# Designing a minibinder against a phage tail protein

The target was a phage tail protein from Butyricicoccus, possibly a single domain of it.

Target sequence: MEKSPQLIINGIQLPFVSNDRYRGYEDELGIVETMADGSSVFEIQGMVWRVNYSCDKLPDDTLRALLPLLRRKQELSVAFVPEGETTMWSAVMFCDSLPTRPSVAFAKAGAPVWHNLAFTLREVYAHD

Starting minibinder: SSERVKELAREFGVSRSTADRYFWAILGALIERARKANGGKKPVKLDFDKLWKEAERKLEEFLKSQ

Predicted complex (target, then binder):
Amino acid sequence: MEKSPQLIINGIQLPFVSNDRYRGYEDELGIVETMADGSSVFEIQGMVWRVNYSCDKLPDDTLRALLPLLRRKQELSVAFVPEGETTMWSAVMFCDSLPTRPSVAFAKAGAPVWHNLAFTLREVYAHD
Amino acid sequence: SSERVKELAREFGVSRSTADRYFWAILGALIERARKANGGKKPVKLDFDKLWKEAERKLEEFLKSQ
């Protein structure tokens, strides 16, 4: 498990992170409808995969490739490890949060290293 | 990086980061192909070990062609 990647977005591997920084889970996509008599009905539209991810450190080349993809509301090819699974699944997802703005640290002669990237992904289309 | 990607980097005289980038691009393409073979929009459980080994083979083929 720790040897396998955890999250890949459009062919970009993200750093493997601890349990408290990664969650790949299935969620119900539903709406609440208010009826003419004032009552409410909860209607399930389907199931979607969601991924919550945060990391402490990110290489500069990875951030430069990844951040524009996350900031554009576009379909992404995502491979992730769902809760209760031991292998990766692939799904079409989009970034449904505003990614955090990572902070930078510079070594005197080194490339920048970025800290504290966090974002969430949701499956574009509900599945049965 | 996997040990195989590191071996290939040494063998063909490329940096580990370069070989790693090529590997992940290849693996990403194989993952997308596997999903598209199943309609393209449905989630797909991957035979990840198989895809990983295929990406290693394709990386070697690519590096040989350089």

Every structure and binding outcome here was computed, with no experimental affinity data behind it.

The 66-residue binder met the target through its second helix, the following loop and its third helix. Binder W24, F48 and W52 gathered around target P5, while I31 and R35 lay against the target's strands. The loop ran alongside target residues 87 to 92, with binder V44 and L46 making backbone hydrogen bonds.

Each round mutated the binder and compared the result with the template, the best design so far.

## 1. G40->V

Binder G40, in the loop, only grazed target V92. Valine was predicted to diminish binding. It made no lasting contact, and its branched side chain may have strained a turn suited to glycine.

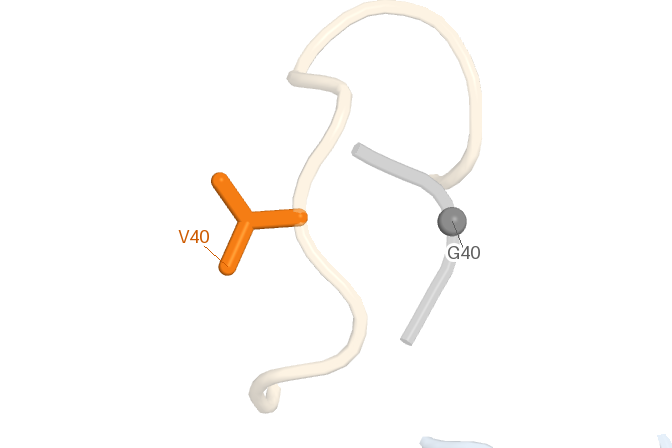
G40->V, with the old binder laid onto the new pose and no target residue near enough to draw; close-ups show old side chains gray, new ones orange and target residues blue. Only one of the repeated predictions is pictured each time, with dashes for its possible hydrogen bonds; only those that persist from model to model count as bonds in the text.

## 2. W24->L

In helix 2, binder W24 rested on target P5, I8 and Q13. The leucine variant was expected to be a much weaker binder. L24 reached only Q13, and a new hydrogen bond from binder E32 to target S77 did not compensate. Leucine probably covered too little of this patch.

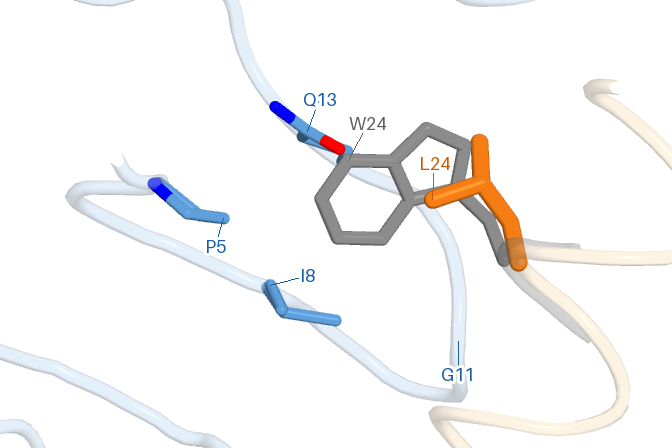
W24->L beside target P5, I8, G11 and Q13.

## 3. K45->F

Binder K45 lay across target T87 and W89 from the loop. With phenylalanine, predicted affinity was far lower, and the binder could not be placed reliably. A rigid ring may fit poorly where lysine's flexible chain had lain, though no contacts were available to confirm this.

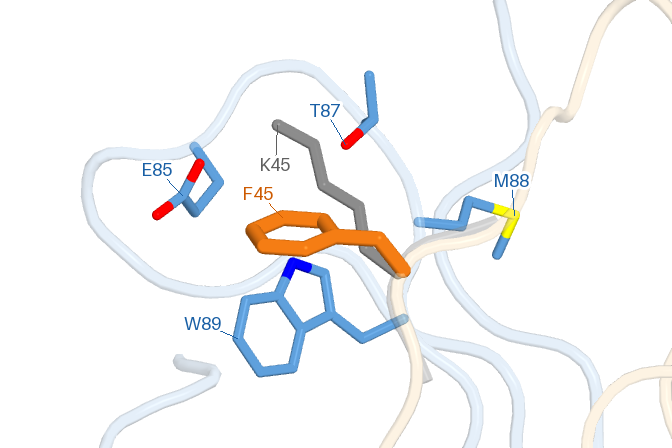
K45->F with target E85, T87, M88 and W89.

## 4. L46->W and F48->I

Binder L46 sat against target M88, W89 and S90, its backbone hydrogen-bonding to T87 and M88. Binder F48, in helix 3, touched target P5, I8 and M88. The double mutant underperformed badly in silico and had no dependable pose. Crowding at 46 or loss of the ring at 48 could have been responsible.

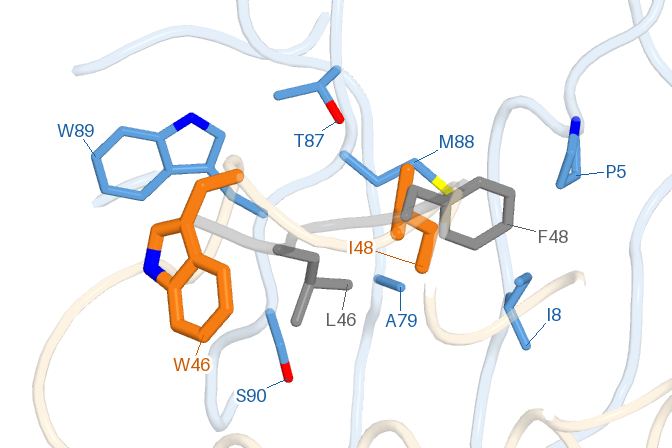
L46->W and F48->I, laid onto the earlier pose, near target P5, I8 and M88 to S90.

## 5. R35->P and L46->K

Binder R35, in helix 2, leaned on target S90, A91 and V92, while L46 covered M88 to S90. Together the mutations were computed to be highly unfavorable, leaving the binding mode uncertain. Proline disrupts helices and lysine brings charge to a nonpolar contact, so either was a plausible cause.

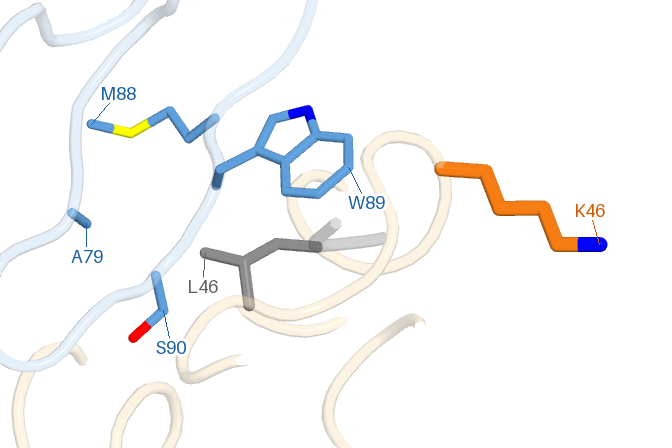
L46->K, laid onto the earlier pose, with target A79, M88, W89 and S90.

## 6. R35->K

This round changed only binder R35, the residue on target S90 to V92. Lysine was predicted to diminish binding sharply, and no trustworthy pose emerged. Since the positive charge was retained, arginine's reach or its flat guanidinium group probably mattered.

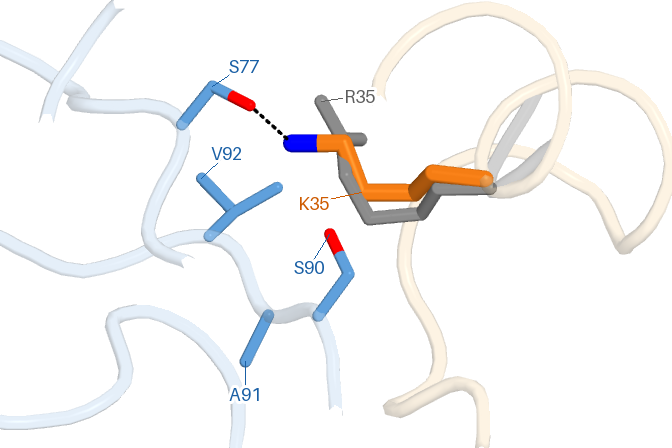
R35->K near target S77, S90, A91 and V92.

## 7. L46->W and F48->L

Binder L46 and F48, which shared contact with target M88, were again changed together. Predicted affinity fell steeply, and the pose was unreliable. Tryptophan at 46 was common to this round and round 4, but both also removed the ring at 48, so the causes could not be separated.

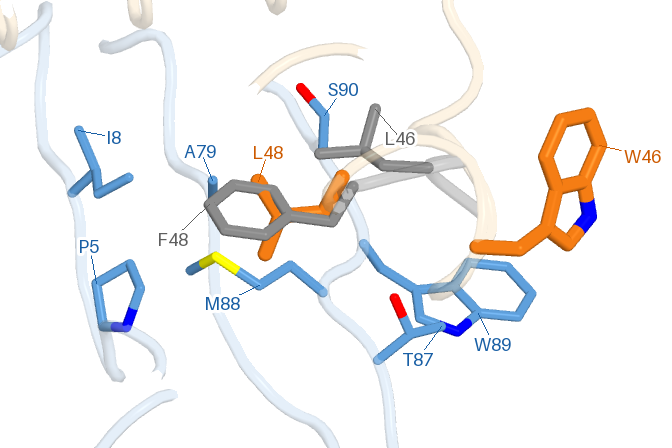
L46->W and F48->L, laid onto the earlier pose, among target P5, I8 and M88 to S90.

## 8. W24->Y

Binder W24, lying over target P5, I8 and Q13, became tyrosine. This variant outperformed the starting design in silico and became the template. Y24 kept I8 and Q13 and added a hydrogen bond to Q13, although it left P5 and binder F48 lost target I8. Set beside the leucine result, this suggested that the site favored an aromatic ring, ideally one with a well-placed polar group.

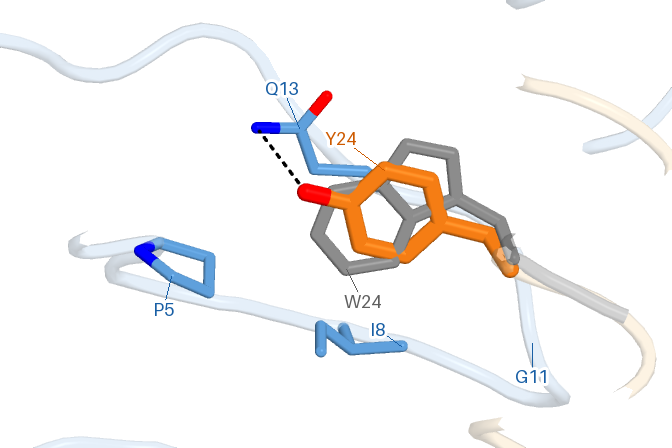
W24->Y beside target P5, I8, G11 and Q13.

## 9. D49->N

Binder D49, in helix 3, had no persistent contact with the target. Asparagine left predicted affinity essentially unchanged and was not kept. N49 made no steady contact either, so the charge here seemed to matter little.

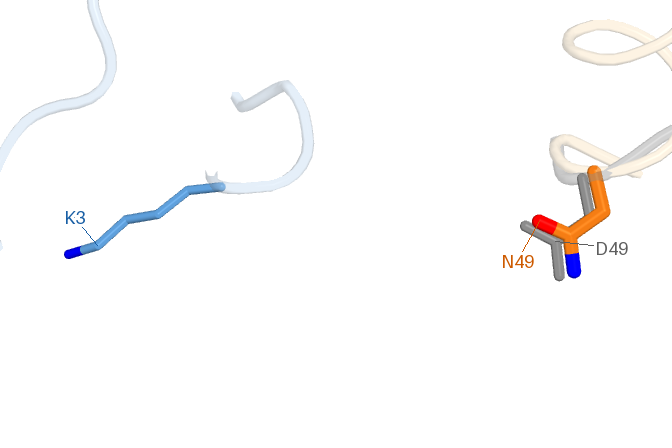
D49->N with target K3.

## 10. S17->R and K36->Q

Neither binder S17 nor K36, both in helix 2, had steadily touched the target. The pair of mutations was predicted to boost binding, and both entered the template.

R17 reached target P59 and D61, forming a salt bridge with D61 and a hydrogen bond to T62, while Q36 stayed out of contact. Elsewhere, binder Y24 regained target P5 and binder E32 hydrogen-bonded to target S77. A long cation reaching an acidic patch was the likeliest explanation, but neither mutation was tried alone.

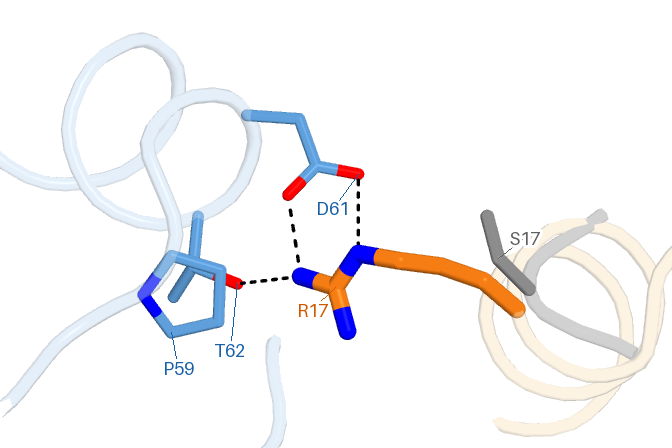
S17->R with target P59, D61 and T62.

## 11. L46->I

In this template, binder L46 lay against target M88, W89 and S90 and shared a backbone hydrogen bond with M88. Its isomer was computed to be strongly unfavorable. I46 kept all these contacts, so they did not explain the drop. Branching next to the backbone may have spoiled the close fit.

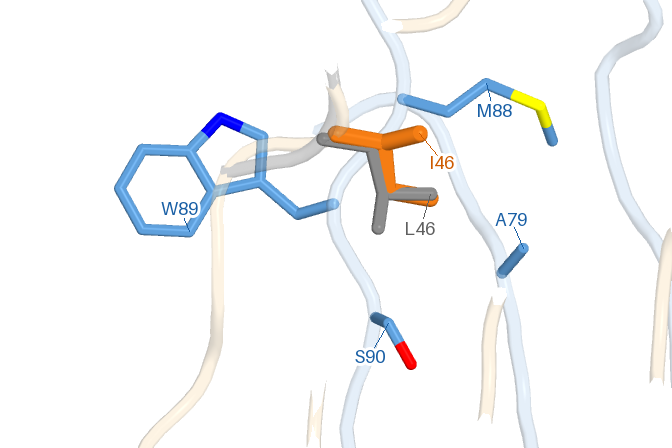
L46->I against target A79, M88, W89 and S90.

## 12. G40->V

Binder G40, still just brushing target V92, was changed to valine in the current template. The variant was expected to be a weaker binder. As in round 1, V40 found no stable contact, consistent with a loop that preferred glycine's flexibility.

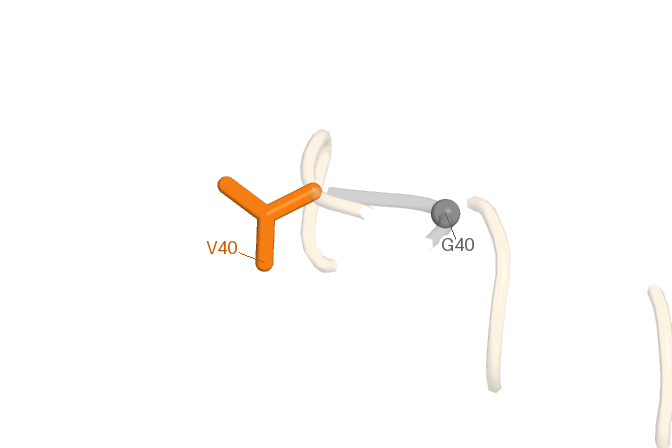
G40->V, with the old binder laid onto the new pose and no target residue within drawing range.

## 13. K6->H and V44->S

Binder K6, in helix 1, had no steady target contact, whereas V44 paired its backbone with target S90. Predicted affinity was much lower for the double mutant. H6 gained no contact and S44 kept the hydrogen bond, leaving the loss unexplained. Valine may have stabilized the loop's extended shape, but an effect of H6 could not be excluded.

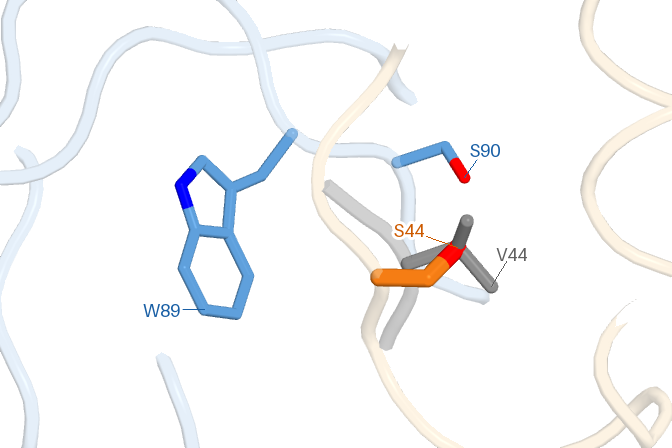
V44->S alongside target W89 and S90.

## 14. S1->N and L46->F

Binder S1 made glancing contact with target E2, and L46 was both packed against and hydrogen-bonded to target M88. The variant underperformed by a wide margin in silico.

N1 gained a backbone hydrogen bond to target E2, but binder E3 came close to that like charge. F46 still touched target M88 to S90 but lost its backbone bond. Binder Y24 also lost its hydrogen bond to target Q13, while P43 and K45 lost target A91 and T87, respectively. The bulkier ring may have displaced the loop, although its effect was not isolated.

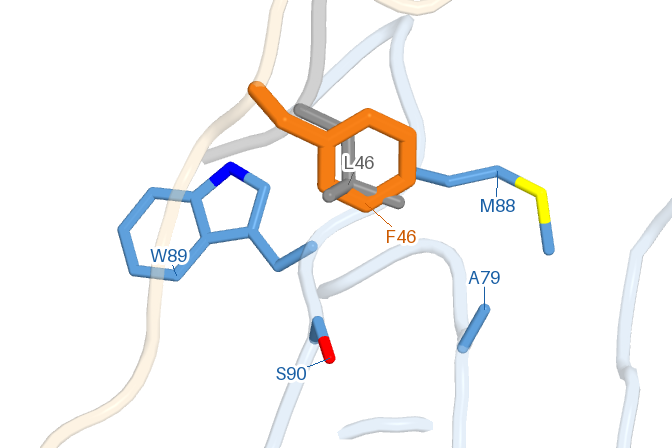
L46->F against target A79, M88, W89 and S90.

## 15. E32->V

Binder E32, in helix 2, hydrogen-bonded to target S77. Valine was computed to be favorable and was carried into the template.

V32 hardly touched S77, but binder R35 now packed against it and hydrogen-bonded to both target S77 and S90. Binder Y24 lost target P5, and binder I31 lost target A79. Removing glutamate may have freed the arginine to take a better position, so the benefit probably came through a neighbor.

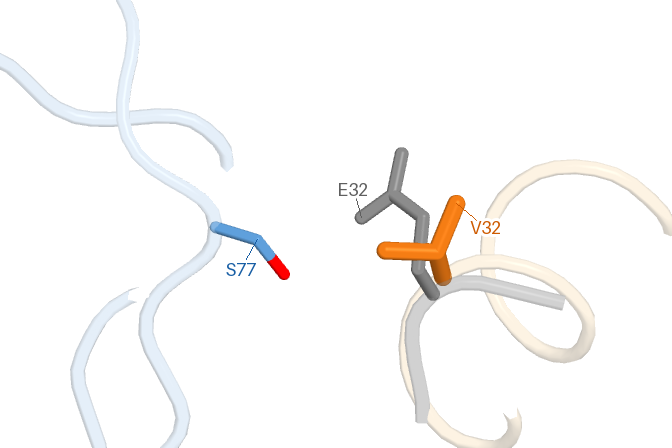
E32->V near target S77.

## 16. R21->M

Binder R21, in helix 2, only skimmed target D61. Methionine performed about the same in silico and was not adopted. M21 settled against D61 and binder Y24 recovered target P5, but this extra packing apparently added little.

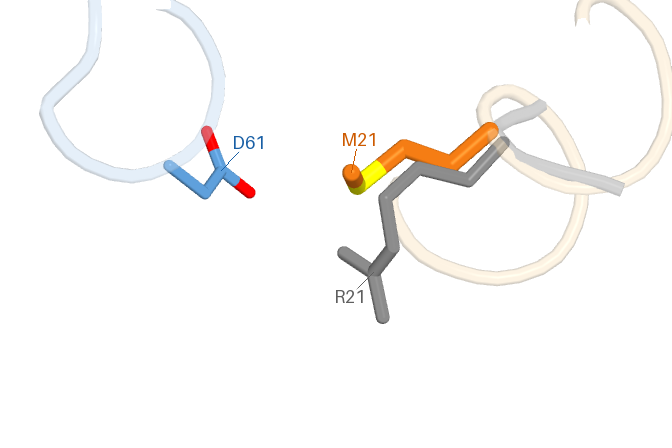
R21->M near target D61.

## 17. E3->R

Binder E3, in helix 1, made a backbone hydrogen bond with target E2. Reversing its charge was computed to be neutral, so the template stood. R3 had no lasting contact, suggesting that this peripheral bond was dispensable.

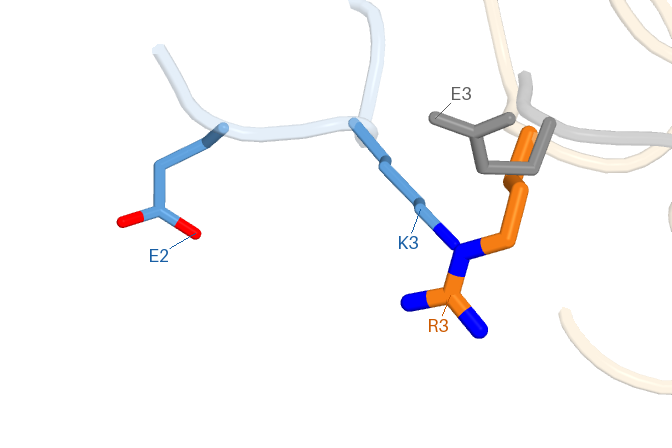
E3->R with target E2 and K3.

## 18. K6->R

Binder K6 still had no regular partner on the target. Arginine made no clear difference to predicted affinity and was not retained. R6 likewise stayed off the interface, and a new hydrogen bond from binder K41 to target Y125 brought no evident gain.

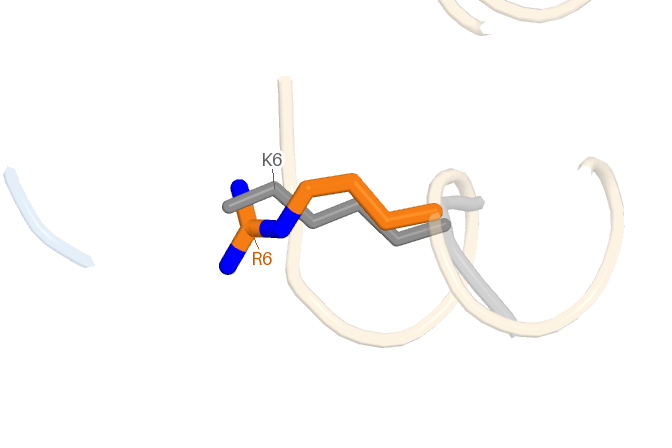
K6->R, with no target residue close enough to draw.

## The final design

The best design came from round 15 and carried S17->R, W24->Y, E32->V and K36->Q. Its interface was modelled with confidence, and it was expected to be a much stronger binder than the start.

Final sequence: SSERVKELAREFGVSRRTADRYFYAILGALIVRARQANGGKKPVKLDFDKLWKEAERKLEEFLKSQ

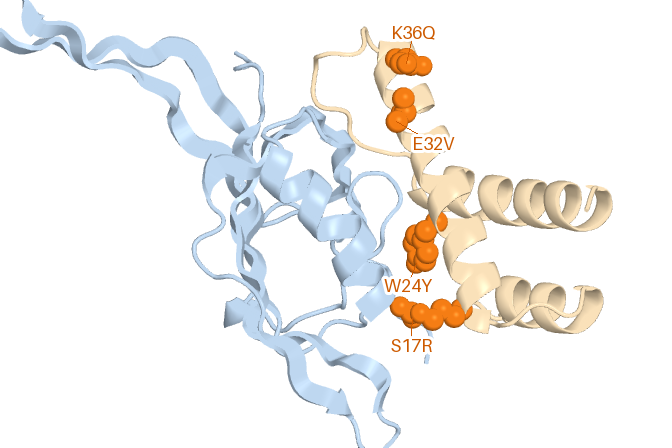
The final complex, with the target pale blue, the binder pale orange and side chains that differ from the start as orange spheres.

## What this target wants

The predictions favored keeping the binder's loop intact, with backbone bonds from V44 to target S90 and from L46 to target M88. Every variant that replaced L46 had far lower predicted affinity, although only isoleucine was tried alone. Flexible K45 was preferred over phenylalanine, and G40 over valine. Binder P43 nestled among target W49, W89, A91, E123 and H127, while binder F48 and W52 covered the patch around target P5. These three were never changed individually, so their roles were inferred from contacts.

Along helix 2, the predictions favored tyrosine at 24 for target I8 and Q13, and arginine at 35 for target S77 and S90 to V92, with valine rather than glutamate nearby at 32. Arginine at 17, facing target D61 and T62, probably helped too, though it arrived with Q36. Leucine at 24 and lysine at 35 were substitutions to avoid, while the single mutations at binder positions 3, 6, 21 and 49 offered no clear predicted benefit.